Editing a nanobody against a Streptomyces helix-turn-helix protein

The starting design is a nanobody that meets its target, a Streptomyces helix-turn-helix protein, with all three CDR loops and part of its framework. All structures and outcomes here come from computation, not from experiment.

Target sequence, possibly a single domain: MGDQVWEDGDMRAEKPRSYVIEGQWPYAVLDEEAPVAAHYGQEVALRVAEAMKLRGLTQEALARRADLGQVTISRVLQGEVYPDLVTLAKLEQALRADVYPTGLYRVHE

Starting nanobody: EVQLVESGGGLVQTGDSLRLSCAASGSNFRYSILAWFRQAPGKQRELVARVSHDGFLIYADFAKVRFTISRDTAKQTVYLQMSSLRPEDTAVYYCAVFENFRRYWGQGTQVTVSS

Predicted structure:
């Protein structure tokens, strides 16, 4: 449980789903205080889920294709982690889809 | 400040089509994430359709075939074209704009689909 009582920067970010104030992750509305990374994590989760749906892939099948643990896939989809570069690259390759939301920073400038 | 006004709701019959409009002021739709949500009585607000800043589209399962979100940046208007309406589509429909670390909601427009 991250409690940032005395922090004024991004010394420690809460997991992406912790910023949900309305609705259900990943279609939810995030807190205005959510860091930009949480919005990126949300968009990645949305796009991975959509690509899986289009291809009829389960999390288990995607994990095998991407050479990732199923737990890793689940955590990305559920907003439990901020996916790292390696995870993103493996997901994009396995899904043949651009799941990184290029230019999202413009929405939150 | 972004202000949103939905219109186009009403009472229709099963199978009808309906186009919702959401006019915005103070927003730059070119860089915004635009969405429609709906809320039926006693339920939480749920996503219907969303278009990201870069054009990536997401539809809820119930909307994927029957509904279309679009934007007209010049008119600062987002649309939801609804076809083959069913009684379970009855809800208040809200447009949403996500911009500058904020979310903006309209007041909602009621859609009622009779059998």
């Amino acid at each position: 449980m991250g409690d940032q009582v005395w922090e004024d920067g991004d010394m420690r970010a809460e997991k992406p789903r912790s910023y949900v104030i309305e609705g259900q992750w990943p279609y939810a509305v995030l807190d205005e205080e959510a860091p930009v990374a949480a919005h990126y994590g949300q968009e990645v989760a949305l796009r991975v889920a959509e690509a899986m749906k289009l291809r009829g892939l389960t999390q288990e099948a995607l994990a095998r294709r991407a050479d990732l643990g199923q737990v890793t896939i689940s955590r990305v989809l559920q907003g439990e982690v901020y996916p790292d570069l390696v995870t993103l690259a493996k997901l994009e390759q396995a899904l043949r889809a651009d799941v990184y939301p290029t230019g999202l920073y413009r929405v939150h400038e | 400040e972004v202000q949103l006004v939905e219109s186009g709701g009403g009472l229709v019959q099963t199978g009808d089509s309906l186009r919702l409009s959401c006019a915005a002021s103070g927003s730059n739709f070119r860089y915004s994430i635009l969405a429609w949500f709906r809320q039926a009585p006693g339920k939480q607000r749920e996503l219907v359709a969303r278009v990201s800043h870069d054009g990536f589209l997401i539809y809820a399962d119930f909307a994927k075939v029957r509904f279309t979100i679009s934007r007209d940046t010049a008119k600062q208007t987002v649309y939801l074209q609804m076809s083959s309406l069913r009684p379970e589509d009855t809800a208040v429909y809200y447009c949403a704009v996500f911009e500058n670390f904020r979310r903006y909601w309209g007041q909602g427009t009621q859609v009622t689909v009779s059998s």

Numbering is sequential along each chain and follows no antibody scheme. The binder's CDR2 lies against a charged helix, where its R50 and D54 form salt bridges with target E43 and R47. CDR1 and CDR3 meet the target's C-terminal stretch around V107, while the framework reaches target E22, Y27 and K53. Each round edits the parent sequence, the best design so far, and is compared with it.

Round 1 changes Y to F at position 31 in CDR1, and the modelled interface is essentially unchanged. Either ring rests against target R106, so the hydroxyl appears to add little. The parent sequence keeps Y31.

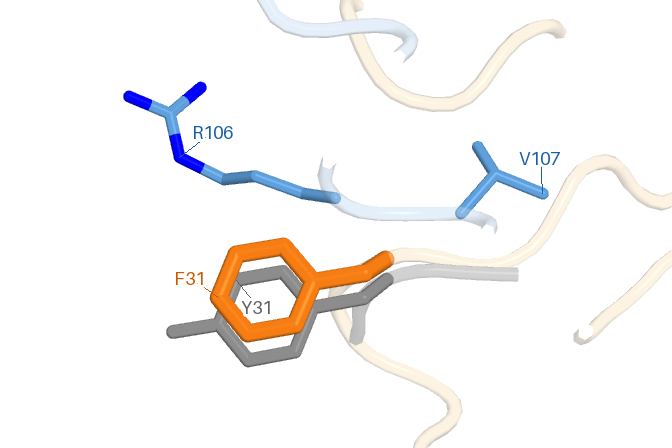
Y to F at position 31 beside target R106 and V107, with the old side chain gray, the new one orange and target residues blue. Each close-up shows one of several predicted models, with close polar atoms joined by dashes; the description keeps to bonds found in a majority of the models.

Round 2 changes D to W at position 54 in CDR2, and the modelled interface deteriorates sharply. The edit removes the negative charge paired with target R47. The variant cannot be placed reliably, so its contacts are unknown, and D54 stays.

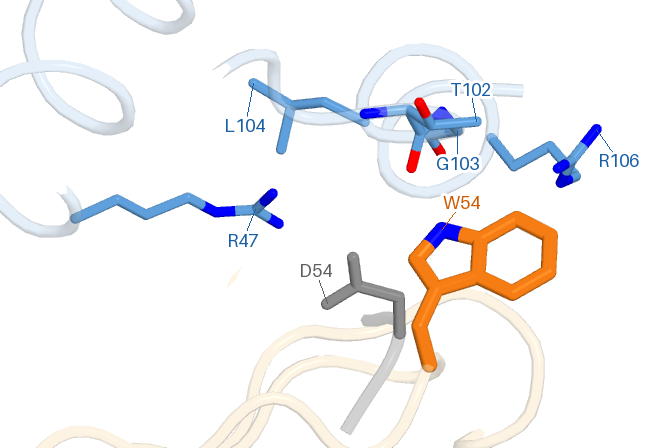
D to W at position 54, near target R47, T102 and L104.

In round 3, R to G at position 50 in CDR2 makes the modelled interface deteriorate. Glycine has no side chain to replace the salt bridge to target E43. New framework contacts with target E22 and V29 apparently fail to compensate, and the edit is dropped.

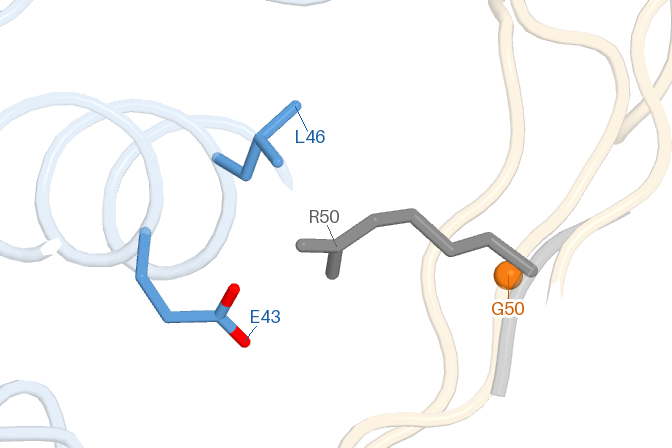
R to G at position 50, with target E43 and L46.

With I to F at position 33 in CDR1, the modelled interface deteriorates in round 4. Isoleucine lies against target V107, and the larger ring reaches E43 and L104 as well. Extra contact brings no benefit, perhaps because the ring fits the space less well. I33 is retained.

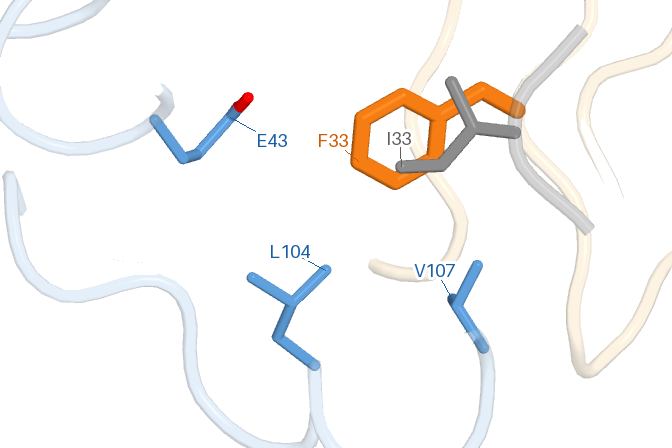
I to F at position 33, among target E43, L104 and V107.

Round 5 tries I to L at position 33, and the modelled interface deteriorates. Leucine is the same size but branches differently, and it loses target V107 without finding another lasting partner. This suggests that shape matters here, and isoleucine stays.

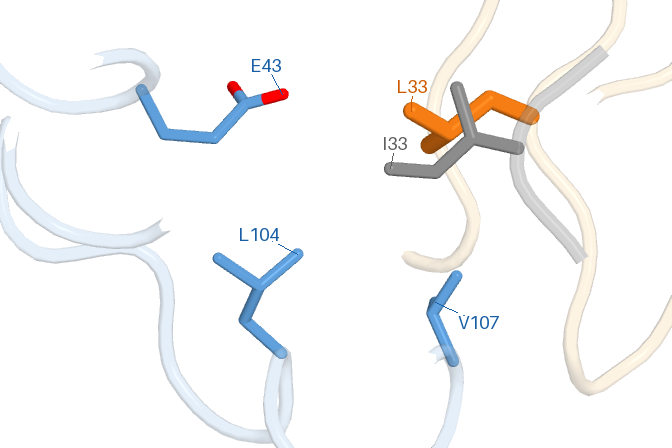
I to L at position 33, facing target E43, L104 and V107.

Round 6 brings D to S at position 54 and a large deterioration of the modelled interface. No dependable binding geometry emerges, and the edit is discarded. Since serine is small, losing the charge opposite target R47 explains both this and the tryptophan result better than bulk does.

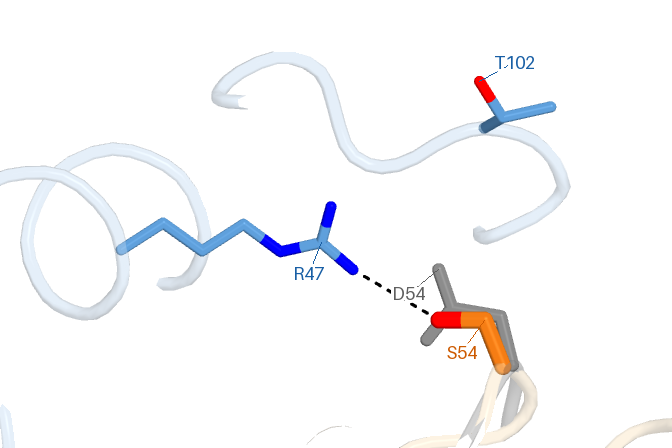
D to S at position 54, with target R47 and T102.

After D to Y at position 54 in round 7, the modelled interface deteriorates severely. Tyrosine can form hydrogen bonds but offers target R47 no salt bridge, and the arrangement of the complex is again uncertain. The parent sequence stands.

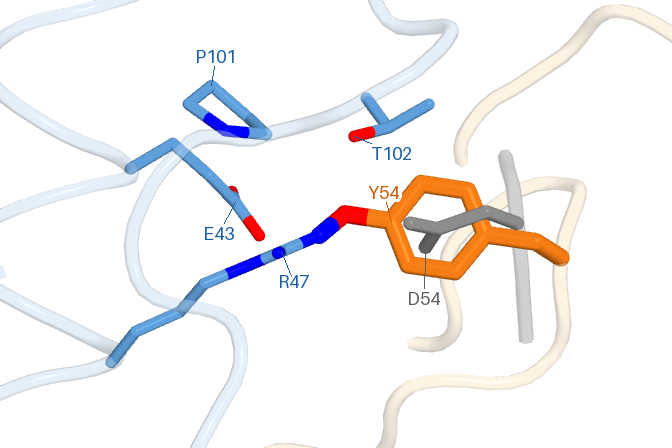
D to Y at position 54, near target E43, R47, P101 and T102.

Round 8 changes I to Y at position 33, and the modelled interface deteriorates. Tyrosine trades target V107 for contact with E43 and L104 and a hydrogen bond to R47. Binder Y31 and F101 gain contacts, but binder H53 loses its hold on target L104 and V107. Isoleucine stays, seemingly a better fit than any replacement tried.

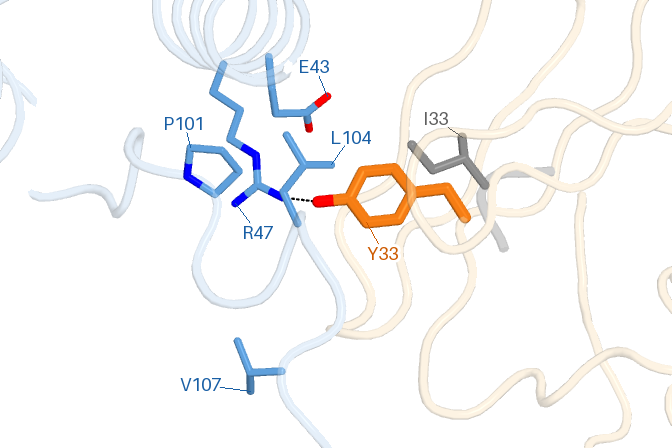
I to Y at position 33, among target E43, R47, L104 and V107.

In round 9, S to N at position 52 in CDR2 leaves the modelled interface about level. Both side chains hydrogen-bond to target E43, which may explain the tolerance. Contacts gained and lost elsewhere have no evident net effect, and S52 is kept.

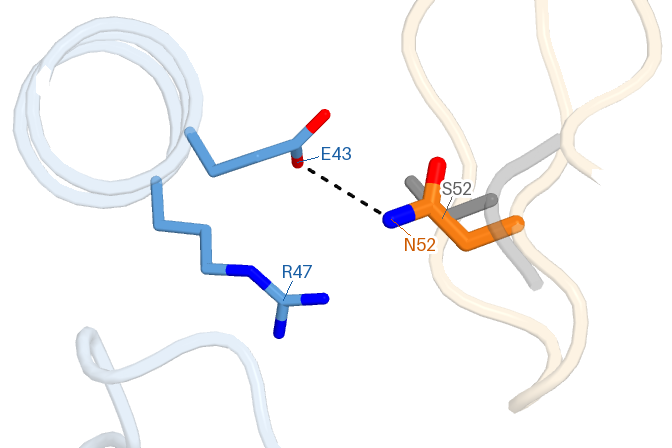
S to N at position 52, beside target E43 and R47.

Round 10 tests D to H at position 54, and the modelled interface deteriorates steeply, leaving no trustworthy placement. Small, aromatic and polar replacements have fared alike, which points to the salt bridge with target R47 as an anchor. D54 remains.

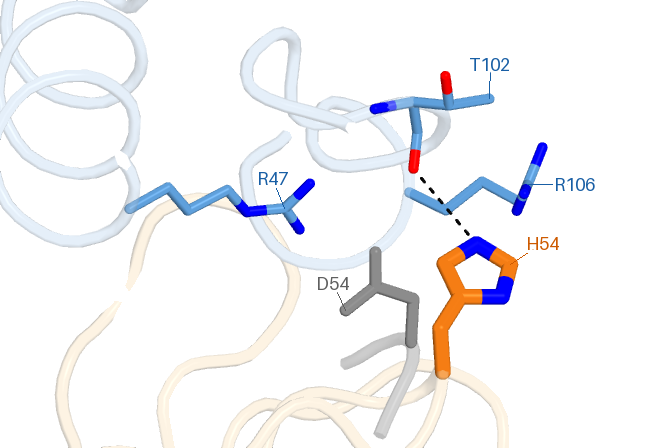
D to H at position 54, with target R47, T102 and R106.

Round 11 changes E to W at position 99 in CDR3, and the modelled interface improves. Glutamate only grazes target V107, tryptophan only grazes R106 and V107, and binder I33 loses its contact with V107. These contacts do not explain the gain. W99 enters the parent sequence.

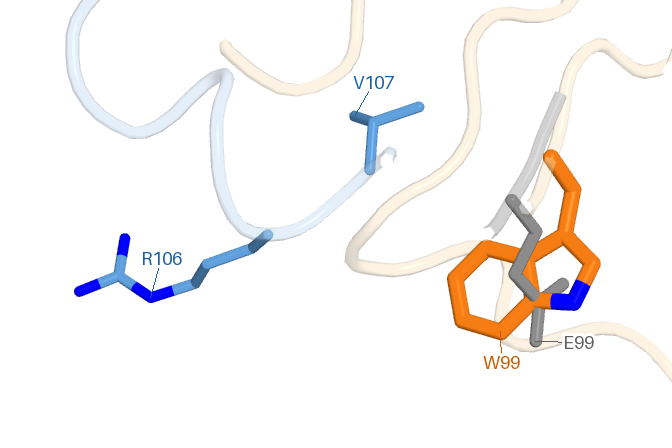
E to W at position 99, near target R106 and V107.

With I to R at position 58 in CDR2, the modelled interface deteriorates greatly in round 12. In the parent sequence, isoleucine sits against target E50. Arginine might seem a natural partner for that acid, but the variant has no reliable placement and is set aside. The site may need a compact nonpolar side chain.

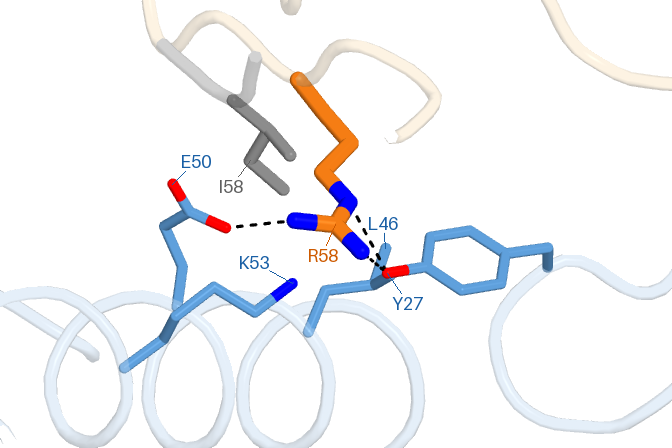
I to R at position 58, among target Y27, L46, E50 and K53.

In round 13, F to S at position 98 in CDR3 improves the modelled interface. Phenylalanine leans on target H39 and H108, whereas serine merely brushes target V107. Removing the ring may let the loop settle better, though the contacts alone do not show why. S98 is carried forward with W99.

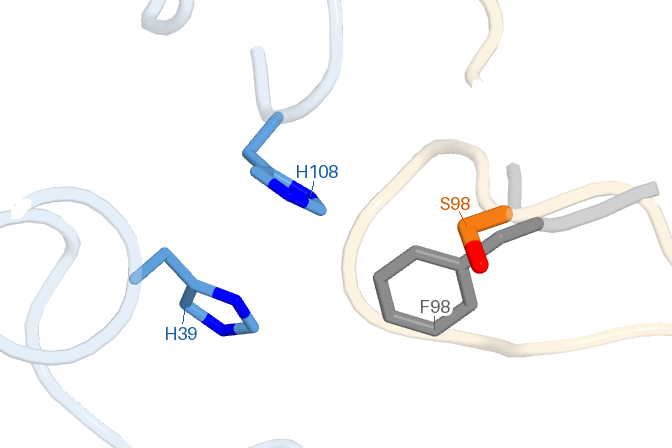
F to S at position 98, with target H39 and H108.

Round 14 tries N to H at position 100 in CDR3, and the modelled interface holds steady. The main-chain hydrogen bond with target V107 survives, as it needs no particular side chain. Histidine also touches target E109 and hydrogen-bonds to its backbone, without clear benefit. N100 stays.

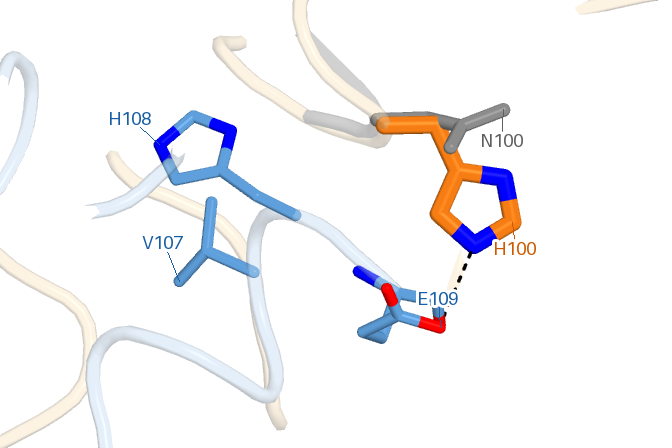
N to H at position 100, alongside target V107, H108 and E109.

Round 15 applies R to G at position 50 to the updated parent sequence, and the modelled interface deteriorates sharply. The salt bridge to target E43 disappears, as do contacts elsewhere with target E32, E50 and K53. Binder S52 gains a hydrogen bond to E43, apparently a poor substitute for the charge pair. R50 is retained.

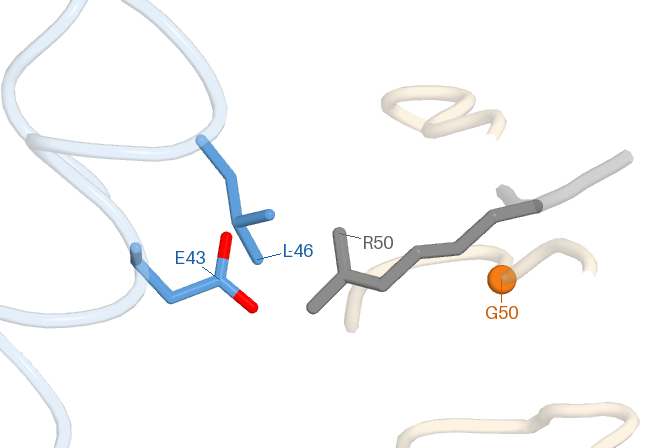
R to G at position 50, facing target E43 and L46.

After R to S at position 103 in CDR3, the modelled interface improves in round 16. Arginine hydrogen-bonds to the backbone of target Y27 and rests on V29, while serine only skims V29 and L30. Binder F37 now meets target A28 and V29, and binder I33 regains target V107, although some other contacts lapse. The shorter side chain may give the framework room to approach. S103 joins the parent sequence.

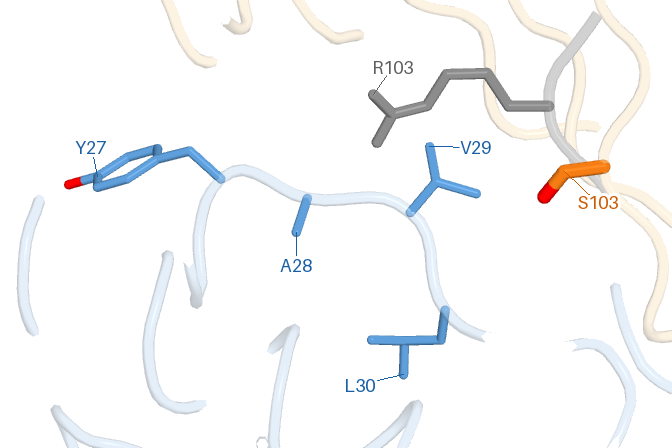
R to S at position 103, beside target Y27, A28, V29 and L30.

Round 17 changes R to L at position 50, and the modelled interface deteriorates heavily. Arginine pairs with target E43 and lies against L46, and leucine maintains neither contact. Together with the glycine results, this suggests a need for reach and positive charge. The edit is dropped.

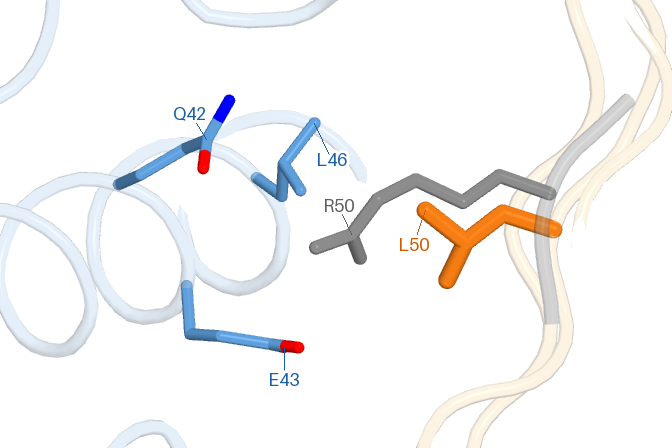
R to L at position 50, with target Q42, E43 and L46.

Round 18 returns to Y to F at position 31, and the modelled interface shows no real change. Both rings still lie against target R106, so the hydroxyl again looks dispensable. Y31 stays.

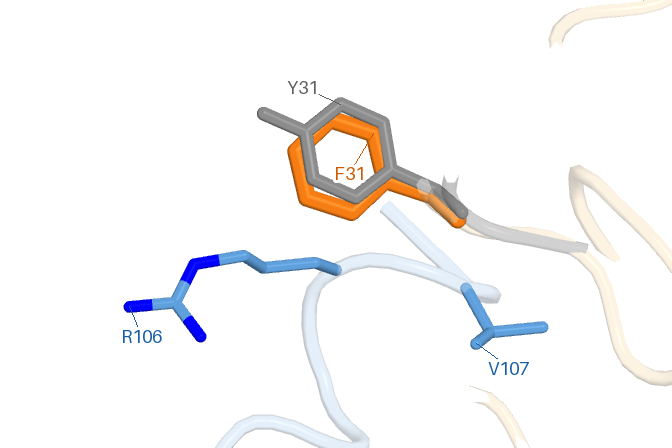
Y to F at position 31, next to target R106 and V107.

The best design overall comes from round 16 and combines F to S at position 98, E to W at position 99 and R to S at position 103. Its modelled interface is greatly improved over the start and is predicted with confidence.

Final nanobody: EVQLVESGGGLVQTGDSLRLSCAASGSNFRYSILAWFRQAPGKQRELVARVSHDGFLIYADFAKVRFTISRDTAKQTVYLQMSSLRPEDTAVYYCAVSWNFRSYWGQGTQVTVSS

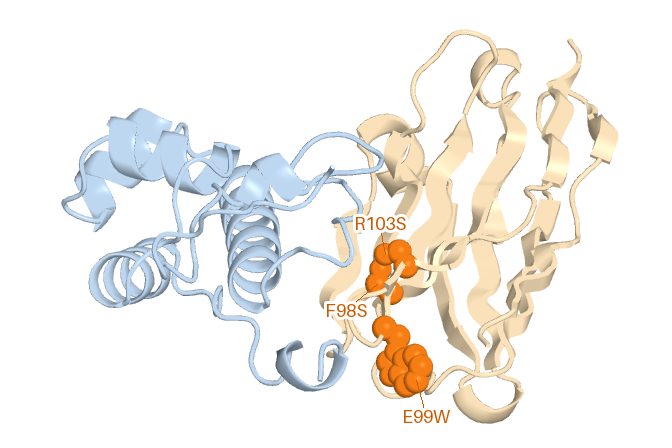
The whole final complex, with the target pale blue, the binder pale orange and side chains that differ from the start as orange spheres.

Against this target, the predictions favor complementary charges in CDR2: a long, positive R50 for target E43 and an acidic D54 for target R47. They prefer isoleucine to leucine or the aromatics tried at binder position 33, and to arginine at 58. Position 31 accepts Y or F against target R106, position 52 accepts S or N as a hydrogen-bond donor to target E43, and position 100 accepts N or H while bonding through its backbone.

In the final model, binder H53 and F101 also hold the target's C-terminal stretch, binder F56 covers target R47 and E50, and binder R45, D61, K64 and R102 form salt bridges, though no edit tests these residues. In CDR3, the predictions favor small serines at 98 and 103 and tryptophan at 99, although none makes much direct contact. Above all, they argue against giving up either CDR2 salt bridge or placing arginine at 58, and against assuming that more contacts make a better interface.